# Engineering an antibody Fv against an AraC-type arabinose-binding/dimerisation domain

A surface of strands and loops that mixes charged and hydrophobic side chains poses a chemical problem: a binder must cover the nonpolar groups without leaving buried charges unpaired. The target here, an AraC-type arabinose-binding/dimerisation domain-containing protein from Paenibacillaceae, offers such a surface. All structures and binding changes below are computational predictions, not laboratory measurements.

Target sequence: MQTYDLNNHLESAPKHIGALMGFERTKVLQLQLRAGAFVPEHDTDADVLIIVQKGTAVFDFSGKQVELTPQTLLHMPPLEKHSVRALDEDVEMVVIRIER

Starting Fv: VH: EVQLQESGPSLVKPSQTLSLTCSVTGDSISNYLLSWIRKFPGNKLEYMGYISSRGGTGYHPSLKSRISITRDTSKNQYYLQLNSVTTEDTATYYCASLFGTVWGAGTTVTVSS VL: DIVLTQSPATLSVTPGDSVSLSCRASQSVEENLHWYQQKSHESPRLLIKYASTRESGIPSRFSGSGSGTDFTLSINSVETEDFGMYFCQQAEGRLYTFGGGTKLEIK

Co-folded model of the target and the binder:
């Protein structure tokens, strides 16, 4: 078994997207946003699970907004268009992509 | 499609509380972060605050002592309460999604004796 | 508070002209700057999000540019339906603020 540290990378950049690990059809990434930072609308050809460690992320799904906190889990099916942003505080997320 | 509609009084006396309702149709308010924005005479826009999809709120600091934003998910409505109004609160009030993708038609409120 | 200063206050043009509207922030907002149009008797309409991304359904004659403190909304070949108010809005931190607006009017 192996552990992976969830280090904060926001001291030098407003956003961080970085690989943590992967196996089989699964890739695990960090996504971190300073307050007000964002990722533009995009999709991916995978199921996506998102867990928040710290802060609040706001996802926009074609006009619907969903707020993620450390007490929430988000699932997105393949090809669902979305954007994400931090509001008034930094957010740290783990993103798990699972190819079908 | 989601639609927003403001309702409430068009005239409020100074020192009273302004209360407005935003009625939401076509989708649940729990799918949105929702805000109140007002437009003063002279075309200045002011963001007042929001209520999150989970019921948390954030307010403009200049209004924090007298503003309250609440919701009723069973009625699919959210509300603005602004205490101790003055003539400077005369404006057109809009409900809108936080990202500004959907806006109500606006309701004009005059604060006058 | 982050102050947004829009210039000019009024811009008088003939349909077919190309124009640029300026928005300046008192401190960096990176790309968290958004542009709205408001025609007479209508609600504001989102045109450009995150400095340069057109909202779905917005004509290609509208474009946005800039980052940090200096931002521009450009309209190539103004049409008669484009006259009205234009506002910039910043969403950095927990305070959202609007600029004072630019009125685009027929010459």
């Amino acid at each position: 078994m192996q552990t992976y540290d969830l280090n904060n990378h926001l001291e030098s950049a407003p956003k961080h997207i970085g690989a943590l690990m992967g196996f089989e059809r699964t890739k695990v990434l960090q996504l971190q946003l300073r307050a007000g930072a964002f990722v533009p609308e995009h999709d991916t050809d995978a199921d996506v699970l998102i867990i928040v460690q710290k802060g609040t992320a706001v996802f926009d799904f074609s006009g619907k907004q969903v707020e993620l906190t450390p007490q929430t889990l988000l699932h997105m099916p393949p090809l669902e268009k979305h954007s994400v942003r931090a509001l008034d505080e930094d957010v740290e997320m783990v993103v798990i992509r699972i190819e079908r | 499609e989601v639609q927003l509609q403001e309702s409430g009084p068009s005239l409020v006396k100074p020192s009273q509380t302004l209360s407005l309702t935003c009625s939401v149709t076509g989708d649940s308010i729990s799918n949105y972060l929702l805000s109140w924005i007002r437009k003063f005479p002279g075309n200045k826009l002011e963001y007042m605050g929001y209520i999150s999809s989970r019921g948390g709120t954030g307010y403009h600091p200049s209004l924090k002592s007298r503003i309250s934003i609440t919701r009723d998910t069973s009625k699919n409505q959210y509300y603005l309460q602004l205490n101790s109004v003055t003539t400077e609160d005369t404006a057109t009030y809009y409900c809108a999604s936080l990202f500004g993708t959907v806006w109500g038609a606006g309701t004009t409120v005059t604060v006058s004796s | 508070d982050i102050v947004l200063t829009q210039s000019p206050a009024t811009l008088s043009v003939t349909p077919g002209d190309s124009v640029s509207l300026s928005c300046r922030a008192s401190q960096s907002v990176e790309e968290n700057l958004h542009w709205y149009q408001q025609k007479s008797h209508e609600s504001p309409r989102l045109l450009i999000k995150y400095a340069s991304t057109r909202e779905s359904g917005i004509p290609s004659r509208f474009s946005g540019s800039g980052s940090g403190t200096d931002f521009t909304l450009s309209i190539n070949s103004v049409e008669t339906e484009d006259f009205g108010m234009y506002f910039c809005q910043q969403a950095e931190g927990r305070l959202y603020t609007f600029g004072g607006g630019t009125k685009l009017e027929i010459k």

Binder residues are marked HC (heavy chain) or LC (light chain), with sequential numbering along each chain.

Initially, HC Asp27 forms a salt bridge with target Lys64, and HC Ser52 hydrogen-bonds to target Glu67. HC Leu33 and Phe99 cover target Val58, while LC Tyr50 rests against target Phe38.

## Trial 1: HC Ser53His and LC Asn32Val

Combining HC Ser53His with LC Asn32Val gives a poorer predicted binder. The original serine grazes target Gln65 and Glu67, and the asparagine grazes target Gly36, Phe38 and Arg85. The variant cannot be placed reliably, so the cause is unclear.

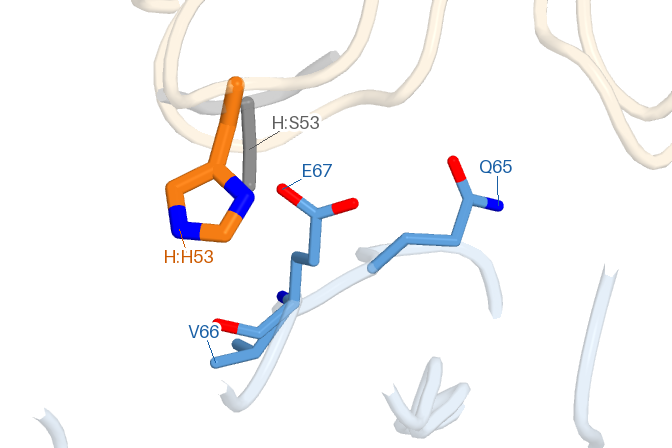
HC Ser53His beside target Gln65 and Glu67, with the old side chain gray, the new one orange and the target blue. Here and below, any dashes link polar atoms that lie close in one sampled model; the text follows the consensus of the predictions, so the two can differ.

## Trial 2: HC Asp27Trp and LC Asn32Leu

HC Asp27Trp with LC Asn32Leu is expected to reduce affinity. The new contacts are uncertain, but tryptophan cannot reproduce the salt bridge to target Lys64. Replacing the lightly engaged asparagine may also contribute.

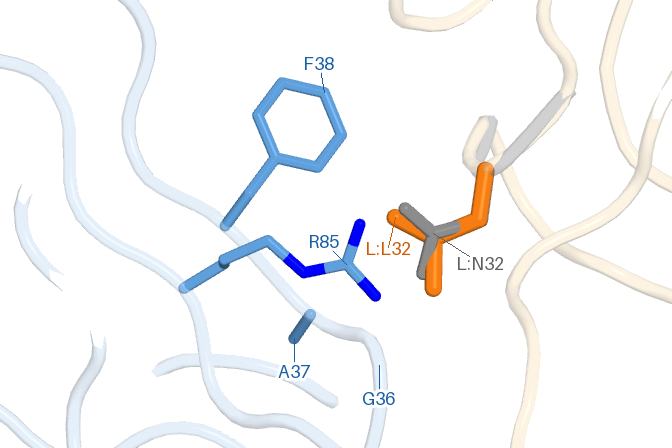
LC Asn32Leu, superimposed on the earlier pose, near target Gly36, Phe38 and Arg85.

## Trial 3: HC Leu33Glu and LC Tyr50Phe

Together, HC Leu33Glu and LC Tyr50Phe are expected to hurt binding. The first puts a charge where leucine meets target Val58 and Gln65; the second removes a hydroxyl from the ring against target Phe38. Burying a carboxylate may be costly, although no dependable structure confirms this.

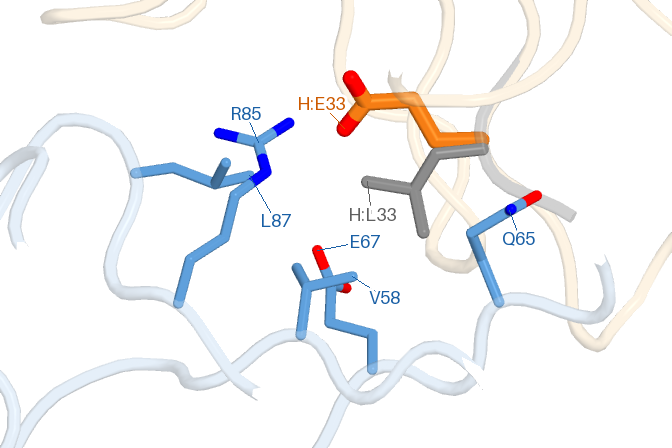
HC Leu33Glu among target Val58, Gln65 and Leu87.

## Trial 4: HC Leu98Ile and LC Tyr50Arg

The variant carrying HC Leu98Ile and LC Tyr50Arg is a poorer predicted binder. The original residues lie against target Leu87 and Phe38, respectively. Altered branching or loss of the aromatic ring could disturb this packing, but the new geometry is unresolved.

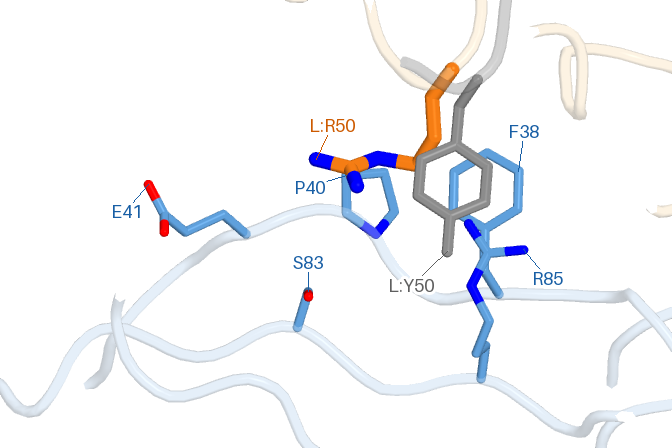
LC Tyr50Arg near target Phe38, Glu41 and Arg85.

## Trial 5: HC Ser53Pro

HC Ser53Pro is expected to enhance affinity, and this variant replaces the starting Fv as the best design so far. Where serine only brushes target Gln65 and Glu67, proline packs against both, and its ring may also steady the loop. HC Leu33 gains contact with target Leu87, while HC Phe99 loses contact with target Val58 and Asp60.

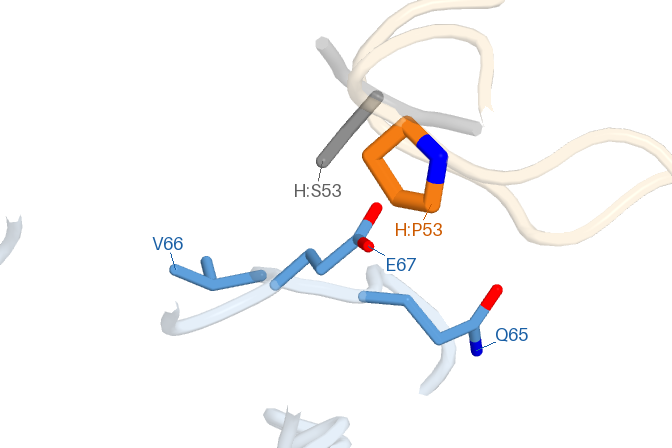
HC Ser53Pro beside target Gln65, Val66 and Glu67.

## Trial 6: HC Pro53His

HC Pro53His produces a much poorer predicted binder. Proline's fit against target Gln65 and Glu67 gives way to an uncertain pose, suggesting that a larger side chain cannot substitute for the compact, constrained ring.

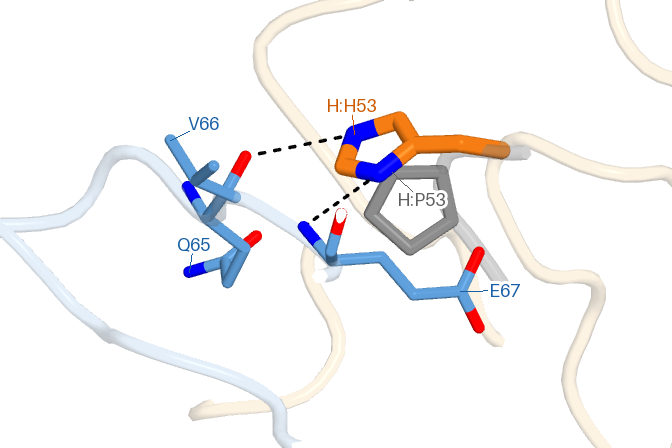
HC Pro53His beside target Gln65, Val66 and Glu67.

## Trial 7: HC Gly56Arg and LC Ala91Leu

HC Gly56Arg and LC Ala91Leu together are expected to help, and both are carried forward. Glycine has no stable target contact, whereas arginine forms salt bridges with target Glu67 and Glu89. Alanine only skims target Arg85 in the preceding design; leucine packs against it and makes a backbone hydrogen bond. LC Glu30 also gains a salt bridge with target Lys15. Either mutation could account for the improvement.

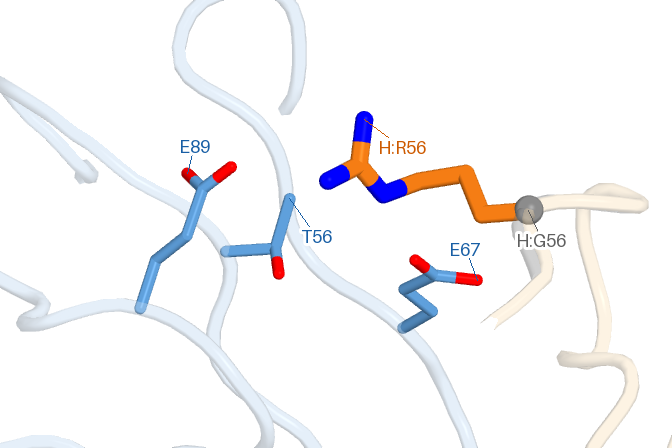
HC Gly56Arg with target Thr56, Glu67 and Glu89.

## Trial 8: HC Ser30Ala and HC Tyr32Thr

Pairing HC Ser30Ala with HC Tyr32Thr is expected to reduce affinity sharply. Serine scarcely reaches target Gln65, but tyrosine lies against target Lys64. Losing that aromatic surface is a plausible cause, though the mutations are not separated and the new pose is unreliable.

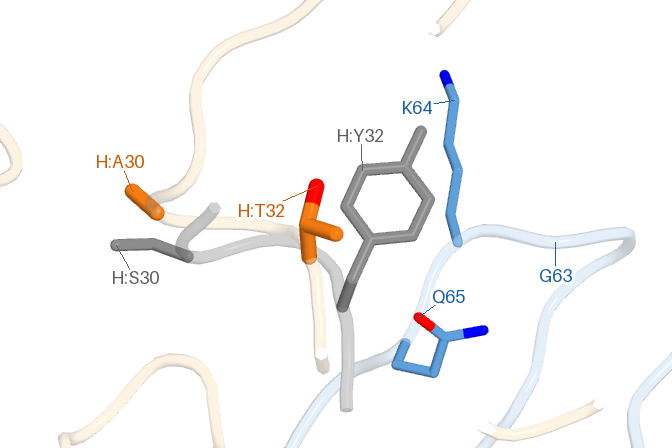
HC Tyr32Thr and Ser30Ala near target Gly63, Lys64 and Gln65.

## Trial 9: HC Thr57Arg

HC Thr57Arg leaves predicted binding essentially unchanged and is not retained. Both side chains make only marginal contact with target Asp88, so a nearby opposite charge does not guarantee a salt bridge.

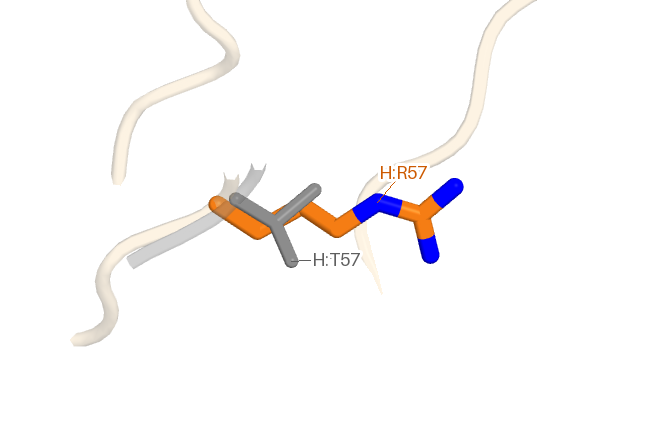
HC Thr57Arg, with no target residue close enough to draw.

## Trial 10: HC Ser52His

HC Ser52His is expected to hurt considerably. Serine hydrogen-bonds to target Glu67, and the bulkier imidazole may not fit the same space. No trustworthy pose is available to check this inference.

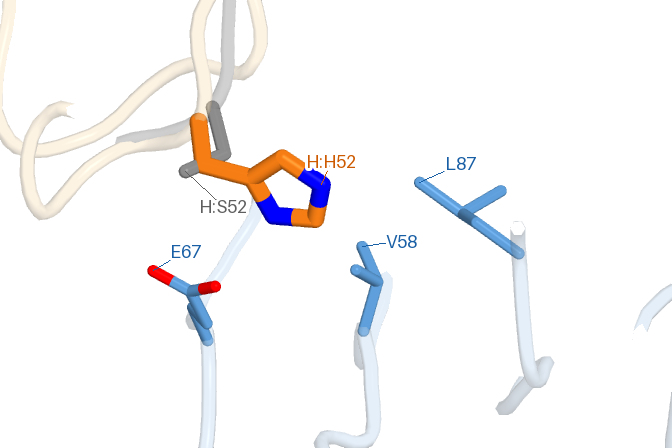
HC Ser52His among target Val58, Glu67 and Leu87.

## Trial 11: HC Arg54Gly and HC Gly58Arg

With HC Arg54Gly and HC Gly58Arg, the Fv is a far poorer predicted binder. HC Arg54 packs against and hydrogen-bonds to target Glu67, while HC Gly58 just reaches target Asp88. The variant's contacts are undetermined; lost packing, a looser loop or crowding could each contribute.

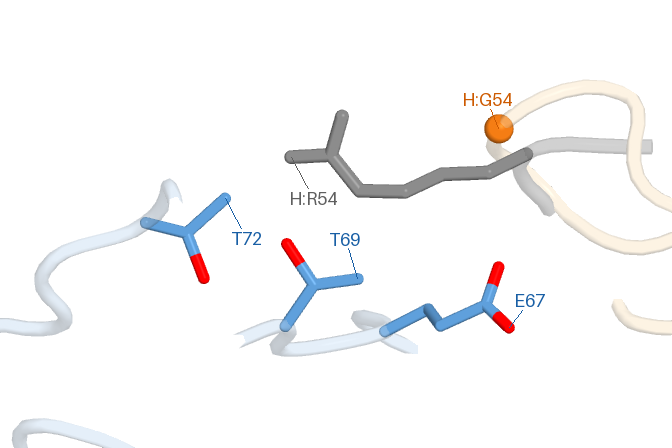
HC Arg54Gly near target Glu67, Thr69 and Thr72.

## Trial 12: HC Pro53Ser and LC Glu92Tyr

HC Pro53Ser combined with LC Glu92Tyr is expected to reduce affinity greatly. Serine trades proline's packing for hydrogen bonds to target Glu67, while tyrosine, like glutamate, only grazes the region around target Phe38. The contact shifts at HC Leu33 and Phe99 from trial 5 reverse. Losing proline probably matters, but the tyrosine may share responsibility.

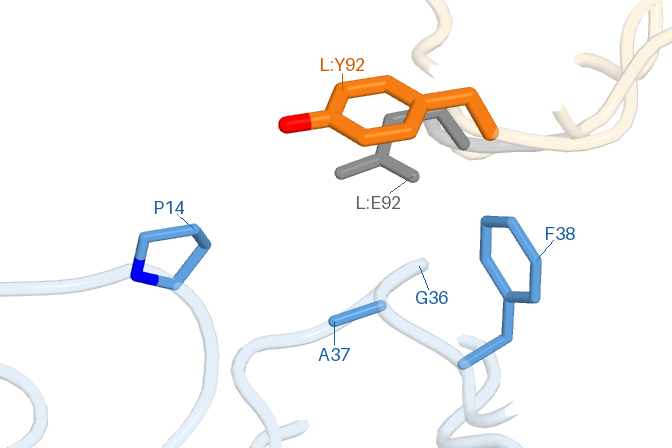
LC Glu92Tyr near target Pro14, Gly36 and Phe38.

## Trial 13: HC Pro53Leu and HC Gly58Ser

HC Pro53Leu and HC Gly58Ser yield a much poorer predicted binder. Leucine packs along target Gln65 through Glu67, and serine hydrogen-bonds to target Asp88. However, HC Leu33 loses its backbone hydrogen bond to target Gln65, and the salt bridges to target Glu89 and Lys15 disappear. These losses may outweigh the local gains.

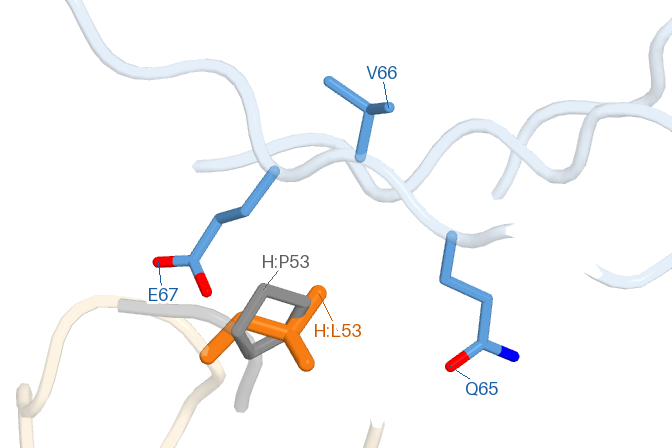
HC Pro53Leu beside target Gln65, Val66 and Glu67.

## Trial 14: HC Arg54Gln

HC Arg54Gln is expected to hurt substantially. Glutamine preserves the hydrogen bonds and packing with target Glu67, so the contacts do not explain the result. Loss of positive charge near this acidic residue is one possibility, also consistent with trial 11.

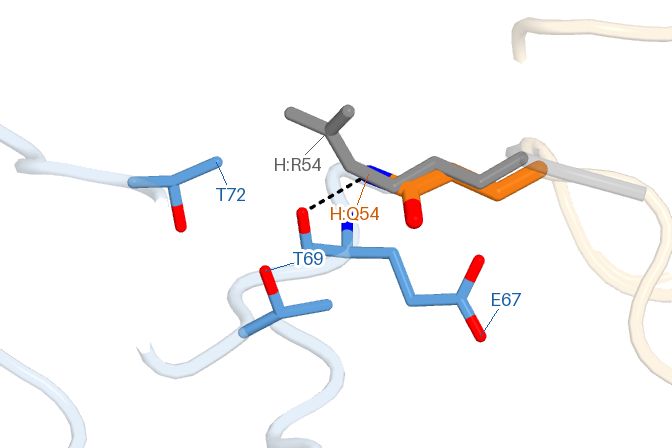
HC Arg54Gln near target Glu67, Thr69 and Thr72.

## Trial 15: LC Glu31Gln and LC Asn32Gly

LC Glu31Gln with LC Asn32Gly gives a far better predicted binder, and both are kept. Glutamine, like glutamate, remains peripheral to target Phe38. Glycine gives up the contacts that asparagine makes by this stage: packing with target Phe38 and hydrogen bonds to target Gly36 and Arg85. LC Tyr50 also loses its hydrogen bond to that arginine.

Meanwhile, HC Arg54, Phe99 and Thr101 gain packing against target Thr69, Asp60 and Gly63, respectively. Removing bulk or charge from the light chain may let the heavy chain settle more closely, although neither mutation is tested alone.

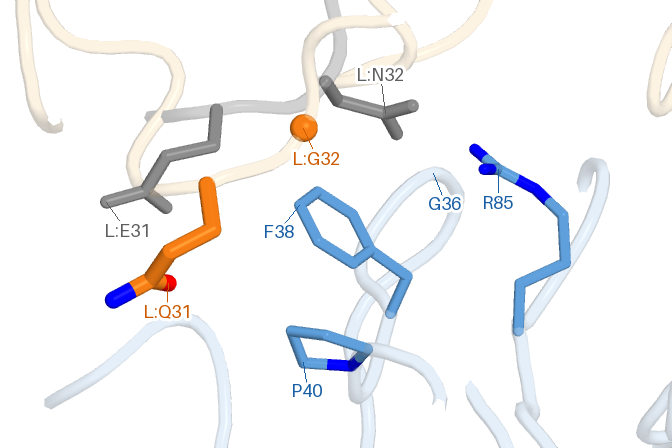
LC Asn32Gly and Glu31Gln near target Gly36, Phe38, Pro40 and Arg85.

## The final design

The best design overall carries HC Ser53Pro and Gly56Arg with LC Glu31Gln, Asn32Gly and Ala91Leu. It is a far better predicted binder than the starting Fv, with a confidently modelled interface.

Final Fv: VH: EVQLQESGPSLVKPSQTLSLTCSVTGDSISNYLLSWIRKFPGNKLEYMGYISPRGRTGYHPSLKSRISITRDTSKNQYYLQLNSVTTEDTATYYCASLFGTVWGAGTTVTVSS VL: DIVLTQSPATLSVTPGDSVSLSCRASQSVEQGLHWYQQKSHESPRLLIKYASTRESGIPSRFSGSGSGTDFTLSINSVETEDFGMYFCQQLEGRLYTFGGGTKLEIK

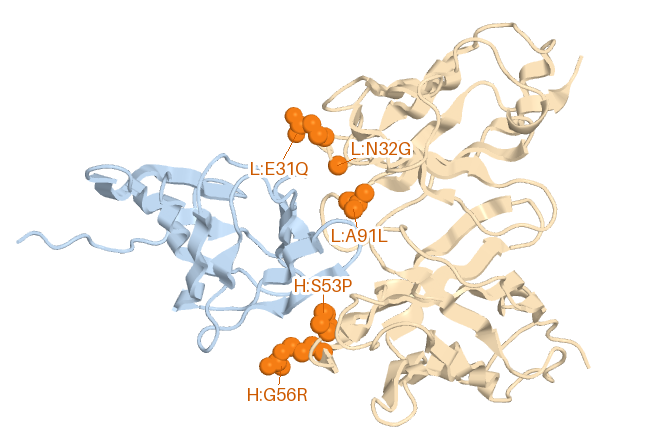
The final complex, with the target pale blue, the binder pale orange and the mutated side chains as orange spheres.

## What this target wants from a binder

Along target Lys64 to Glu67, the predictions favor acidic HC Asp27 and aromatic HC Tyr32 beside the lysine, then a small hydrogen-bond donor at HC 52, proline at HC 53 and arginine at HC 54. HC Arg56 is favored jointly with LC Leu91, although its salt bridges do not persist in the final model.

Around target Val58, Leu87 and Phe38, the favored design retains hydrophobic or aromatic residues: HC Leu33, HC Phe99 and Tyr50 of both chains. Target Arg85 takes hydrogen bonds from LC Tyr96 and the backbones of LC Leu91 and Gly93. LC Glu30, Lys49 and Arg94 pair with target Lys15, Glu41 and Asp88, respectively. Neutral glutamine at LC 31 and glycine at LC 32 are favored together.

The predictions argue against histidine at HC 52 or 53 and against removing the charge at HC 54. Less certainly, because the evidence comes from paired mutations, they disfavor branched hydrophobic residues at LC 32, a carboxylate at HC 33 and loss of the aromatic ring at HC 32 or LC 50.